# Single and paired replacements in a minibinder against a UPF0158 family protein

The target was a UPF0158 family protein from *Flavisolibacter nicotianae*.

Target sequence: MTQIPQETVQEIADHLGMGFRVFLHRETWELVTYPNEDKSASFEPSMWKKEIKAVRKERDKYHEIEGMEPHDSFRIMEDFIATVNDLPLKDRLLRAIEQKKFFAHFKGHIDHSSVYRERWFQFRDQKMMVWVQEQLGRLA

Starting binder: MTEEEFDDLYELFKSARKELKLIREVADDEDDDDEEFDRFAIQFMFLWRLFRQAKQDFKEANR

Structure prediction before any mutation:
């Protein structure tokens, strides 16, 4: 059974986490990636012409790996808060995600603890890895 | 490039990646920050291309 290298799986997850579109070549495992037009204030196709052309040339051989939707991302925040044992912090985080600009408020509380800040990064990144691996498992 | 120089570049790349993920998360929450995201995404892509080339060159030099 052929497996995609773990390094490549990690790179897909990282680029999706940064808001990029990611295309995986199904024969070579080569990645093409560029910023997601829907997440850009002014997307300029000419800046990414090389990437866009590379995919277009062999479009039937590239699989786009999808990023999470906003509701999925919000659920990850909820799941992380469920793991927090510091009860005063947990209460502040729960209140933060009920507000407008919920990530900014969440981040504001997390940033006061280097331990929880690093745990959030690891938790978020692991969830994206699972998300990516599930998609890769569906490819023939 | 020395192993130390490559390790330094790798740490810089990891730091930039971590920062861009944070910028993306804030931008998802606030519409105003998409312009800042665009600027850092462009800079990150240039850094990413440099890192991939350096990694390949380092592997070849140490084959």
């Amino acid at each position: 059974m052929t497996q995609i290298p773990q390094e490549t799986v990690q790179e897909i997850a990282d680029h999706l986490g940064m808001g990029f579109r990611v295309f995986l070549h199904r024969e070579t495992w080569e990645l093409v990636t560029y910023p997601n037009e829907d997440k850009s204030a002014s997307f300029e196709p000419s800046m990414w012409k090389k990437e866009i052309k590379a995919v277009r040339k062999e479009r039937d051989k590239y699989h786009e790996i999808e990023g999470m939707e906003p509701h999925d991302s919000f659920r990850i925040m909820e799941d992380f808060i469920a793991t927090v044992n510091d009860l005063p912090l947990k209460d502040r985080l729960l209140r933060a995600i009920e507000q407008k600009k919920f990530f900014a408020h969440f981040k504001g509380h997390i940033d006061h603890s280097s331990v929880y800040r690093e745990r959030w990064f690891q938790f978020r990144d692991q969830k994206m890895m699972v998300w990516v691996q599930e998609q890769l498992g569906r490819l023939a | 490039m020395t192993e130390e120089e490559f390790d330094d570049l790798y740490e810089l790349f990891k730091s930039a990646r971590k920062e861009l993920k944070l910028i993306r998360e804030v931008a998802d929450d606030e519409d105003d920050d998409d312009e800042e995201f665009d600027r850092f995404a462009i800079q990150f892509m240039f850094l990413w291309r440099l890192f991939r080339q350096a990694k390949q060159d380092f592997k070849e030099a140490n084959r």

All structures and binding effects described here were computed, and only experiments could confirm them.

## Step 1: F44L

Binder Phe44, on helix 2, rested against target Met18 and Phe20. With leucine there, the design ranked far worse, so the starting sequence remained the working design. No reliable binding pose emerged, suggesting that a smaller aliphatic group could not substitute for the ring.

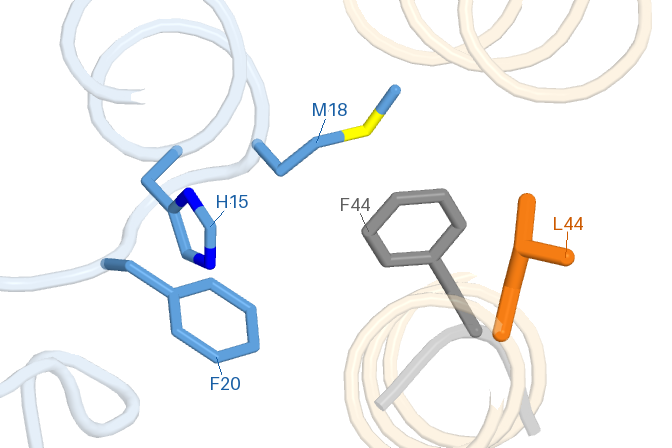
F44L beside target His15, Met18 and Phe20, with the old side chain gray, the new one orange and target residues blue. Dashes in these pictures mark polar contacts in a single prediction; the text goes by what most predictions agree on, which may be fewer bonds.

## Step 2: F13Y and L22R

On binder helix 1, Phe13 had no consistent target contact, while Leu22 touched target Lys107 and Phe121. The pair of replacements ranked better and entered the working design.

The pose shifted. Tyr13 hydrogen-bonded to target Glu11 and His15, while Arg22 found no lasting partner. The added hydroxyl may have helped, but neither replacement was tested alone.

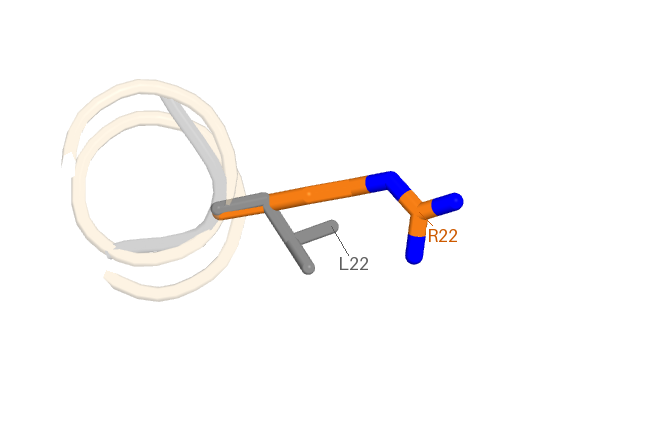
L22R, with the old binder laid onto the new pose and no target residue close enough to draw.

## Step 3: D34E

Binder Asp34, on helix 2, lacked a persistent target contact at this stage. Glutamate left the ranking essentially unchanged and was not kept. It also found no partner, so its extra length probably mattered little.

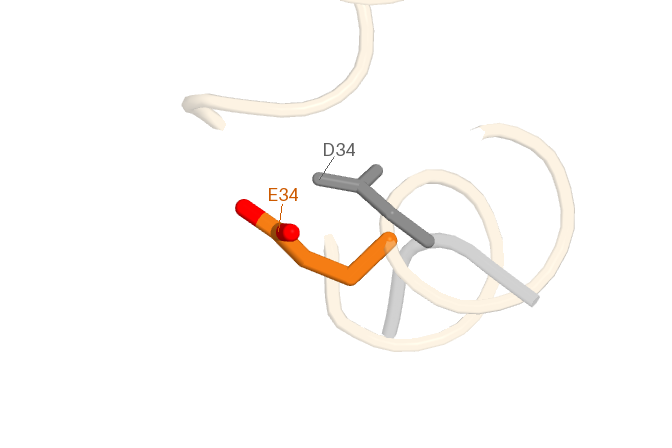
D34E, with no target residue near enough to show.

## Step 4: F44S

Serine replaced binder Phe44, which now touched target His15, Met18 and Phe20. The calculation strongly disfavored this and could not place the binder with confidence. Like leucine, serine presumably lacked the broad ring surface that suited this patch.

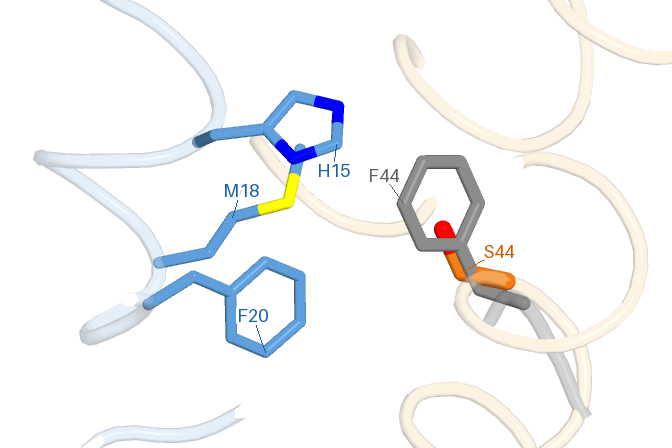
F44S laid onto the earlier pose, with target His15, Met18 and Phe20.

## Step 5: W48R

The binder's Trp48, on helix 2, lay against target His15, Val32, Thr33 and Glu51. The arginine variant was predicted to bind far more weakly. Its placement was uncertain; apparently a positive charge near target Glu51 could not make up for the large, flat indole.

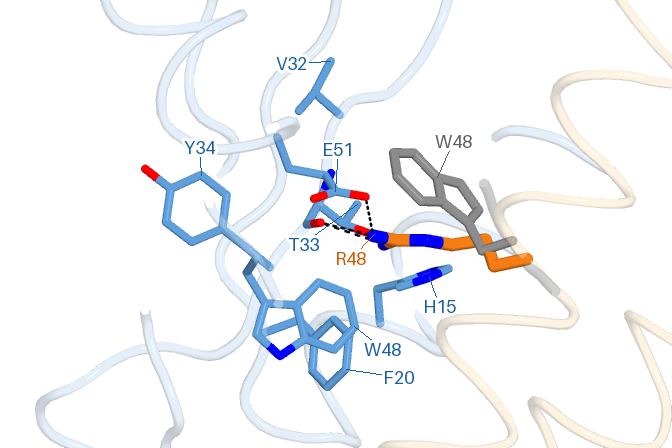
Binder W48R among target His15, Phe20, Val32, Thr33, Tyr34, Trp48 and Glu51.

## Step 6: D29T

Binder Asp29, late in helix 1, only grazed target Lys107. The modelled interface improved with threonine, which joined the working design.

Thr29 settled against target Phe103, Ala104 and Lys107. Binder Glu25 also gained contact with target Phe103 and a salt bridge to Lys107. Threonine's methyl group and lack of charge plausibly suited this partly nonpolar surface.

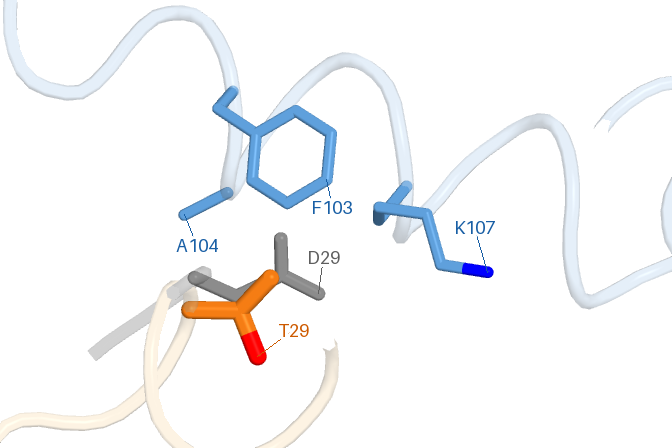
D29T with target Phe103, Ala104 and Lys107, the old binder laid onto the new pose.

## Step 7: L20D and E25L

On helix 1, binder Leu20 touched target Met18. Binder Glu25 contacted target Phe103 and Phe121, formed salt bridges with Lys107 and Arg124, and hydrogen-bonded to Trp120. Together, the replacements ranked far worse.

No dependable pose was found. Putting a charge beside methionine or removing a well-paired carboxylate could each have been costly, and their effects could not be separated.

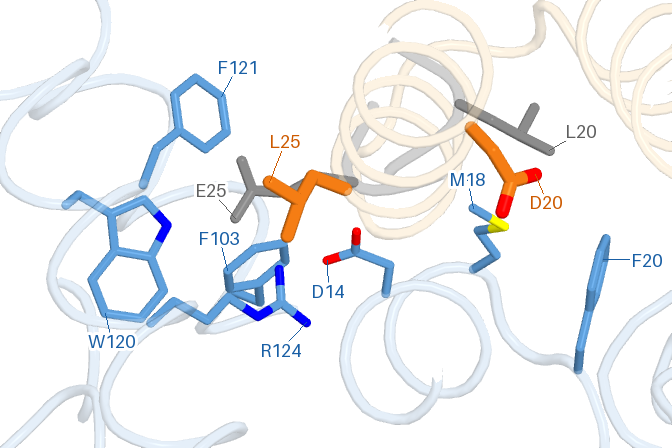
L20D and E25L on the earlier pose, with target residues including Met18, Phe103, Trp120 and Arg124.

## Step 8: W48R

Arginine replaced binder Trp48 in the design carrying Thr29, where the indole still met target His15, Val32, Thr33 and Glu51. It was again expected to hurt badly. The complex was poorly defined, suggesting that the gain on helix 1 had not made the indole dispensable.

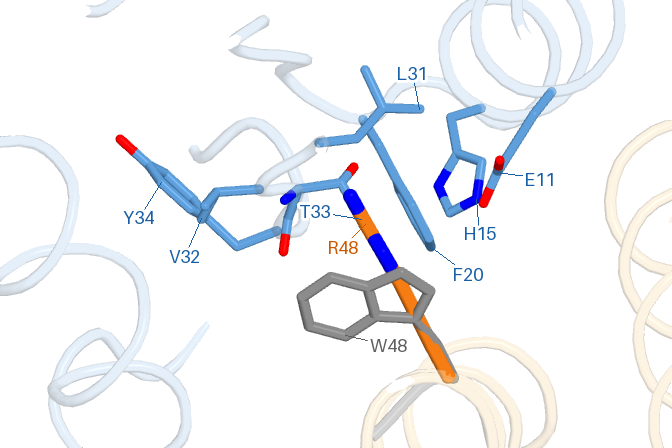
W48R on the earlier pose, near target residues including His15, Val32 and Thr33.

## Step 9: F37R and I42A

On binder helix 2, Phe37 brushed target Met18 and Phe20, and Ile42 touched target Met47. Predicted binding was much weaker with the pair replaced, and no convincing pose resulted. Lost hydrophobic surface was a likely cause, though neither replacement could be blamed individually.

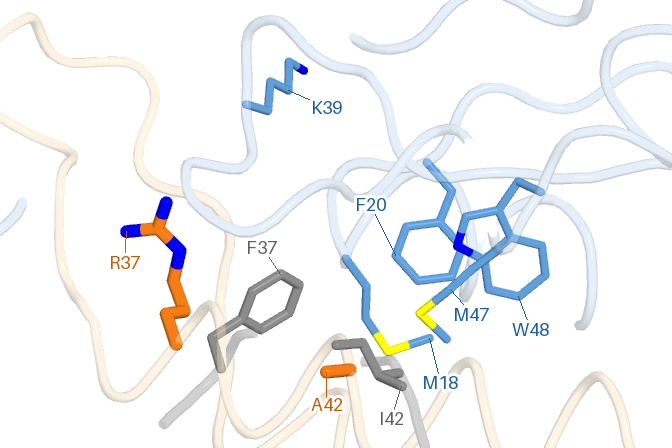
F37R and I42A with target Met18, Phe20, Lys39, Met47 and Trp48.

## Step 10: A41M

Binder Ala41, on helix 2, sat against target Phe20. Methionine ranked about the same, so alanine stayed.

Met41 reached target Pro35 as well as Phe20, but binder Met45 lost its contact with that phenylalanine, and binder Asp38 lost a hydrogen bond to target Ser40. Gains and losses may have cancelled.

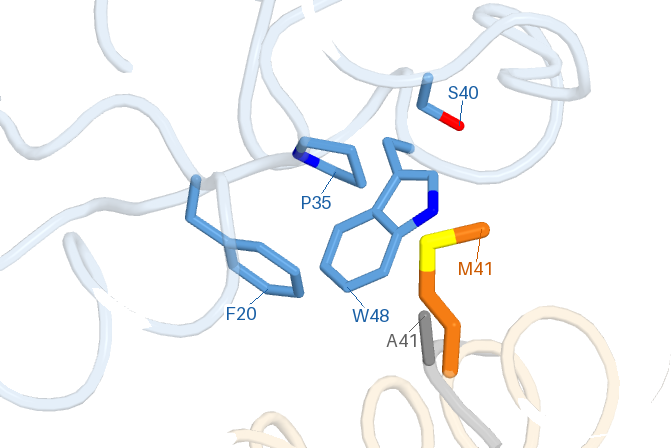
A41M with target Phe20, Pro35, Ser40 and Trp48.

## Step 11: F44V and W48R

This step replaced binder Phe44 and Trp48, which both touched target His15 and between them covered Met18, Phe20 and Thr33. The variant was heavily disfavored and had no trustworthy pose. W48R alone had done likewise, so valine's own effect remained unknown.

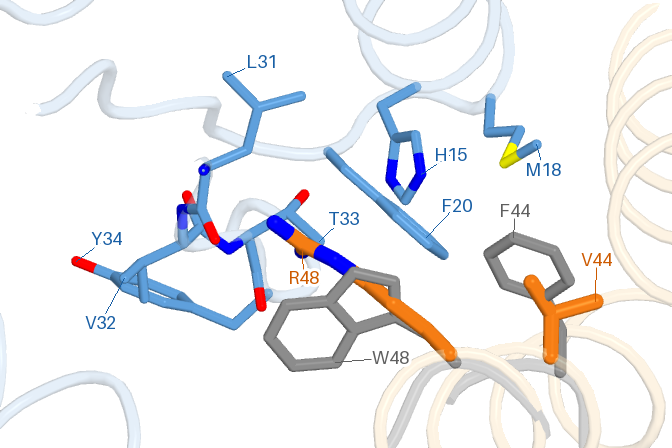
F44V and W48R on the earlier pose, with target residues including His15, Met18, Phe20 and Thr33.

## Step 12: R24I

Binder Arg24, on helix 1, leaned on target Met18 and hydrogen-bonded to the backbone of target Lys39. With isoleucine, the modelled interface deteriorated sharply.

Ile24 kept the Met18 contact but not the hydrogen bond, and binder Tyr13 lost its bond to target His15. The position seemed to need a long hydrogen-bond donor.

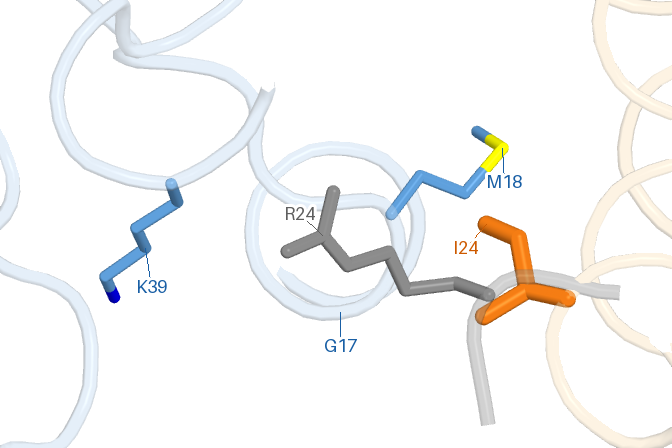
R24I with target Gly17, Met18 and Lys39.

## Step 13: R17V

Binder Arg17, on helix 1, formed salt bridges with target Glu7 and Asp14 and touched Glu11 and Met18. The valine variant was predicted to bind more tightly and became the working design.

Val17 nestled against target Asp14 and Met18. Binder Asp28 gained a salt bridge to target Lys39, while binder Tyr13 lost its hydrogen bond to target Glu11. With polar contacts lost as well as gained, the result had no clear explanation; perhaps a compact side chain let the helix seat better.

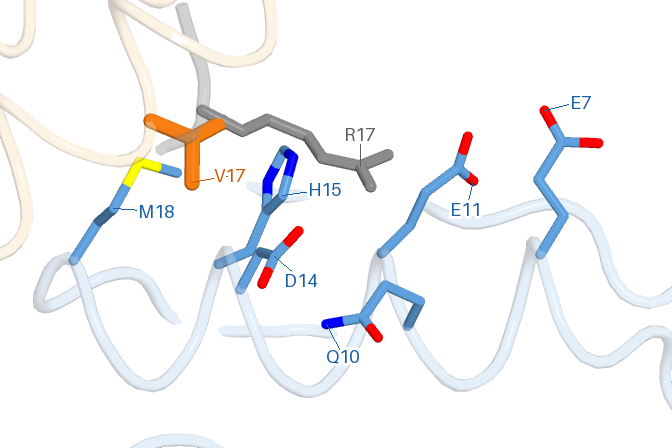
R17V with target Glu7, Gln10, Glu11, Asp14, His15 and Met18.

## Step 14: D34E

Binder Asp34 now touched target Ala41. Glutamate was neither favored nor disfavored to any real extent, and was not adopted. It held the same contact, suggesting that either acid fitted, although binder Asp28 lost its salt bridge.

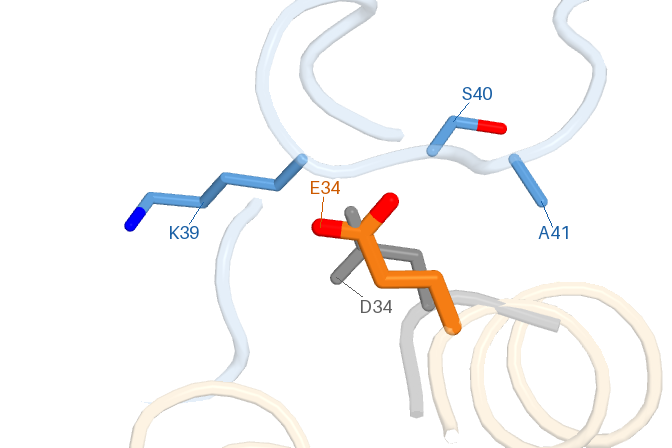
D34E with target Lys39, Ser40 and Ala41.

## Step 15: R24H

Binder Arg24 lay along target Met18, Gly19 and Lys39, bonding to the lysine's backbone despite their like charges. Histidine ranked far worse.

His24 retained the Met18 and Gly19 contacts but missed the backbone, and binder Phe37 lost touch with target Phe20, Pro35 and Lys39. As with isoleucine, insufficient reach was a likely cause.

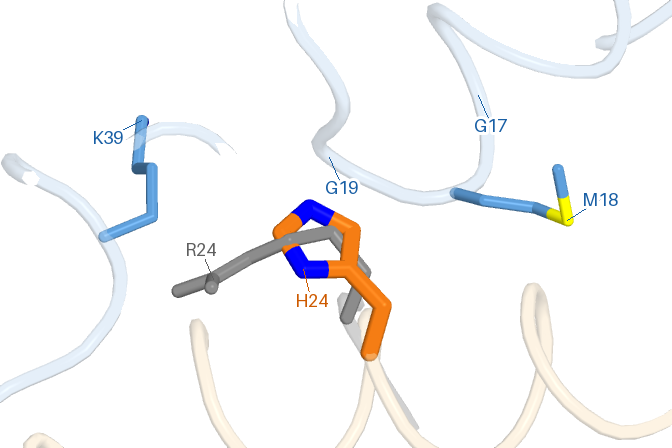
R24H with target Gly17, Met18, Gly19 and Lys39.

## Step 16: R49K

Binder Arg49, on helix 2, paired with target Glu51 and hydrogen-bonded to the backbone of target Met47. Lysine was expected to hurt and was not retained. It preserved the salt bridge but lost the backbone bond, implying that arginine's guanidinium group supplied more than charge.

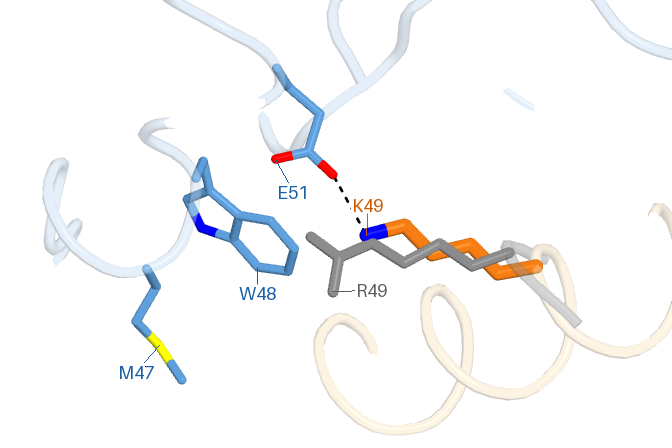
R49K with target Met47, Trp48 and Glu51.

## Step 17: K55I

Binder Lys55, on helix 2, formed salt bridges with target Glu7 and Glu11. The calculation strongly disfavored isoleucine, which made no lasting target contact. Binder Arg52 picked up a bridge to Glu11, apparently too little compensation at this acidic patch.

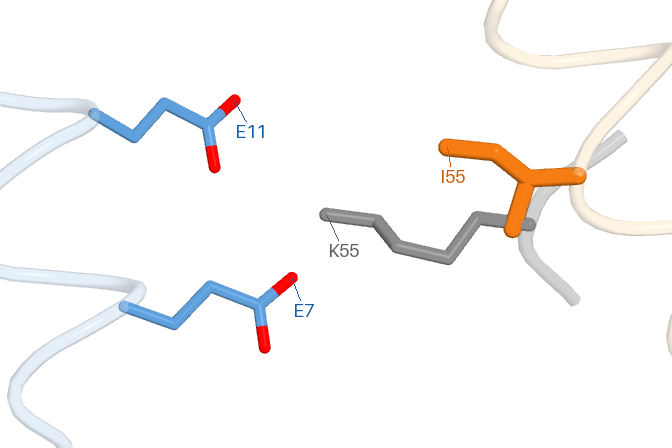
K55I with target Glu7 and Glu11.

## The resulting design

The best design carried F13Y, R17V, L22R and D29T. It ranked far better than the start, and its interface was predicted with confidence.

Final binder: MTEEEFDDLYELYKSAVKELKRIREVADTEDDDDEEFDRFAIQFMFLWRLFRQAKQDFKEANR

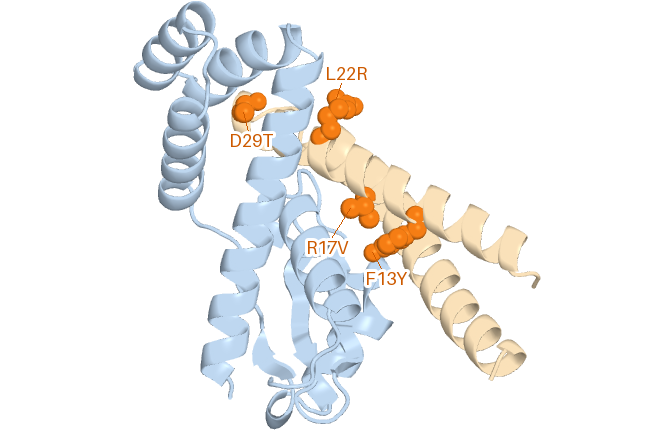
The whole final complex, with the target pale blue, the binder pale orange and changed side chains as orange spheres.

## What the predictions favored

The predictions favored large aromatics at binder positions 44 and 48, covering target His15, Met18 and Phe20. Leucine or serine at 44 and arginine at 48 were the choices to avoid. Hydrophobic Leu20, Phe37 and Ile42 and acidic Glu25 also looked worth keeping on the binder, although they were only changed in pairs.

Around that core, the calculation preferred arginine at binder positions 24 and 49, where it reached the target backbone, and lysine at 55, facing target Glu7 and Glu11. Shortening those arginines or making position 55 nonpolar was disfavored.

On binder helix 1, compact, uncharged side chains were favored at 17 (valine, by target Met18) and 29 (threonine, by target Phe103), while Tyr13 and Arg22 were supported only as a pair. Extra length at binder positions 34 and 41 was tolerated but brought no predicted gain.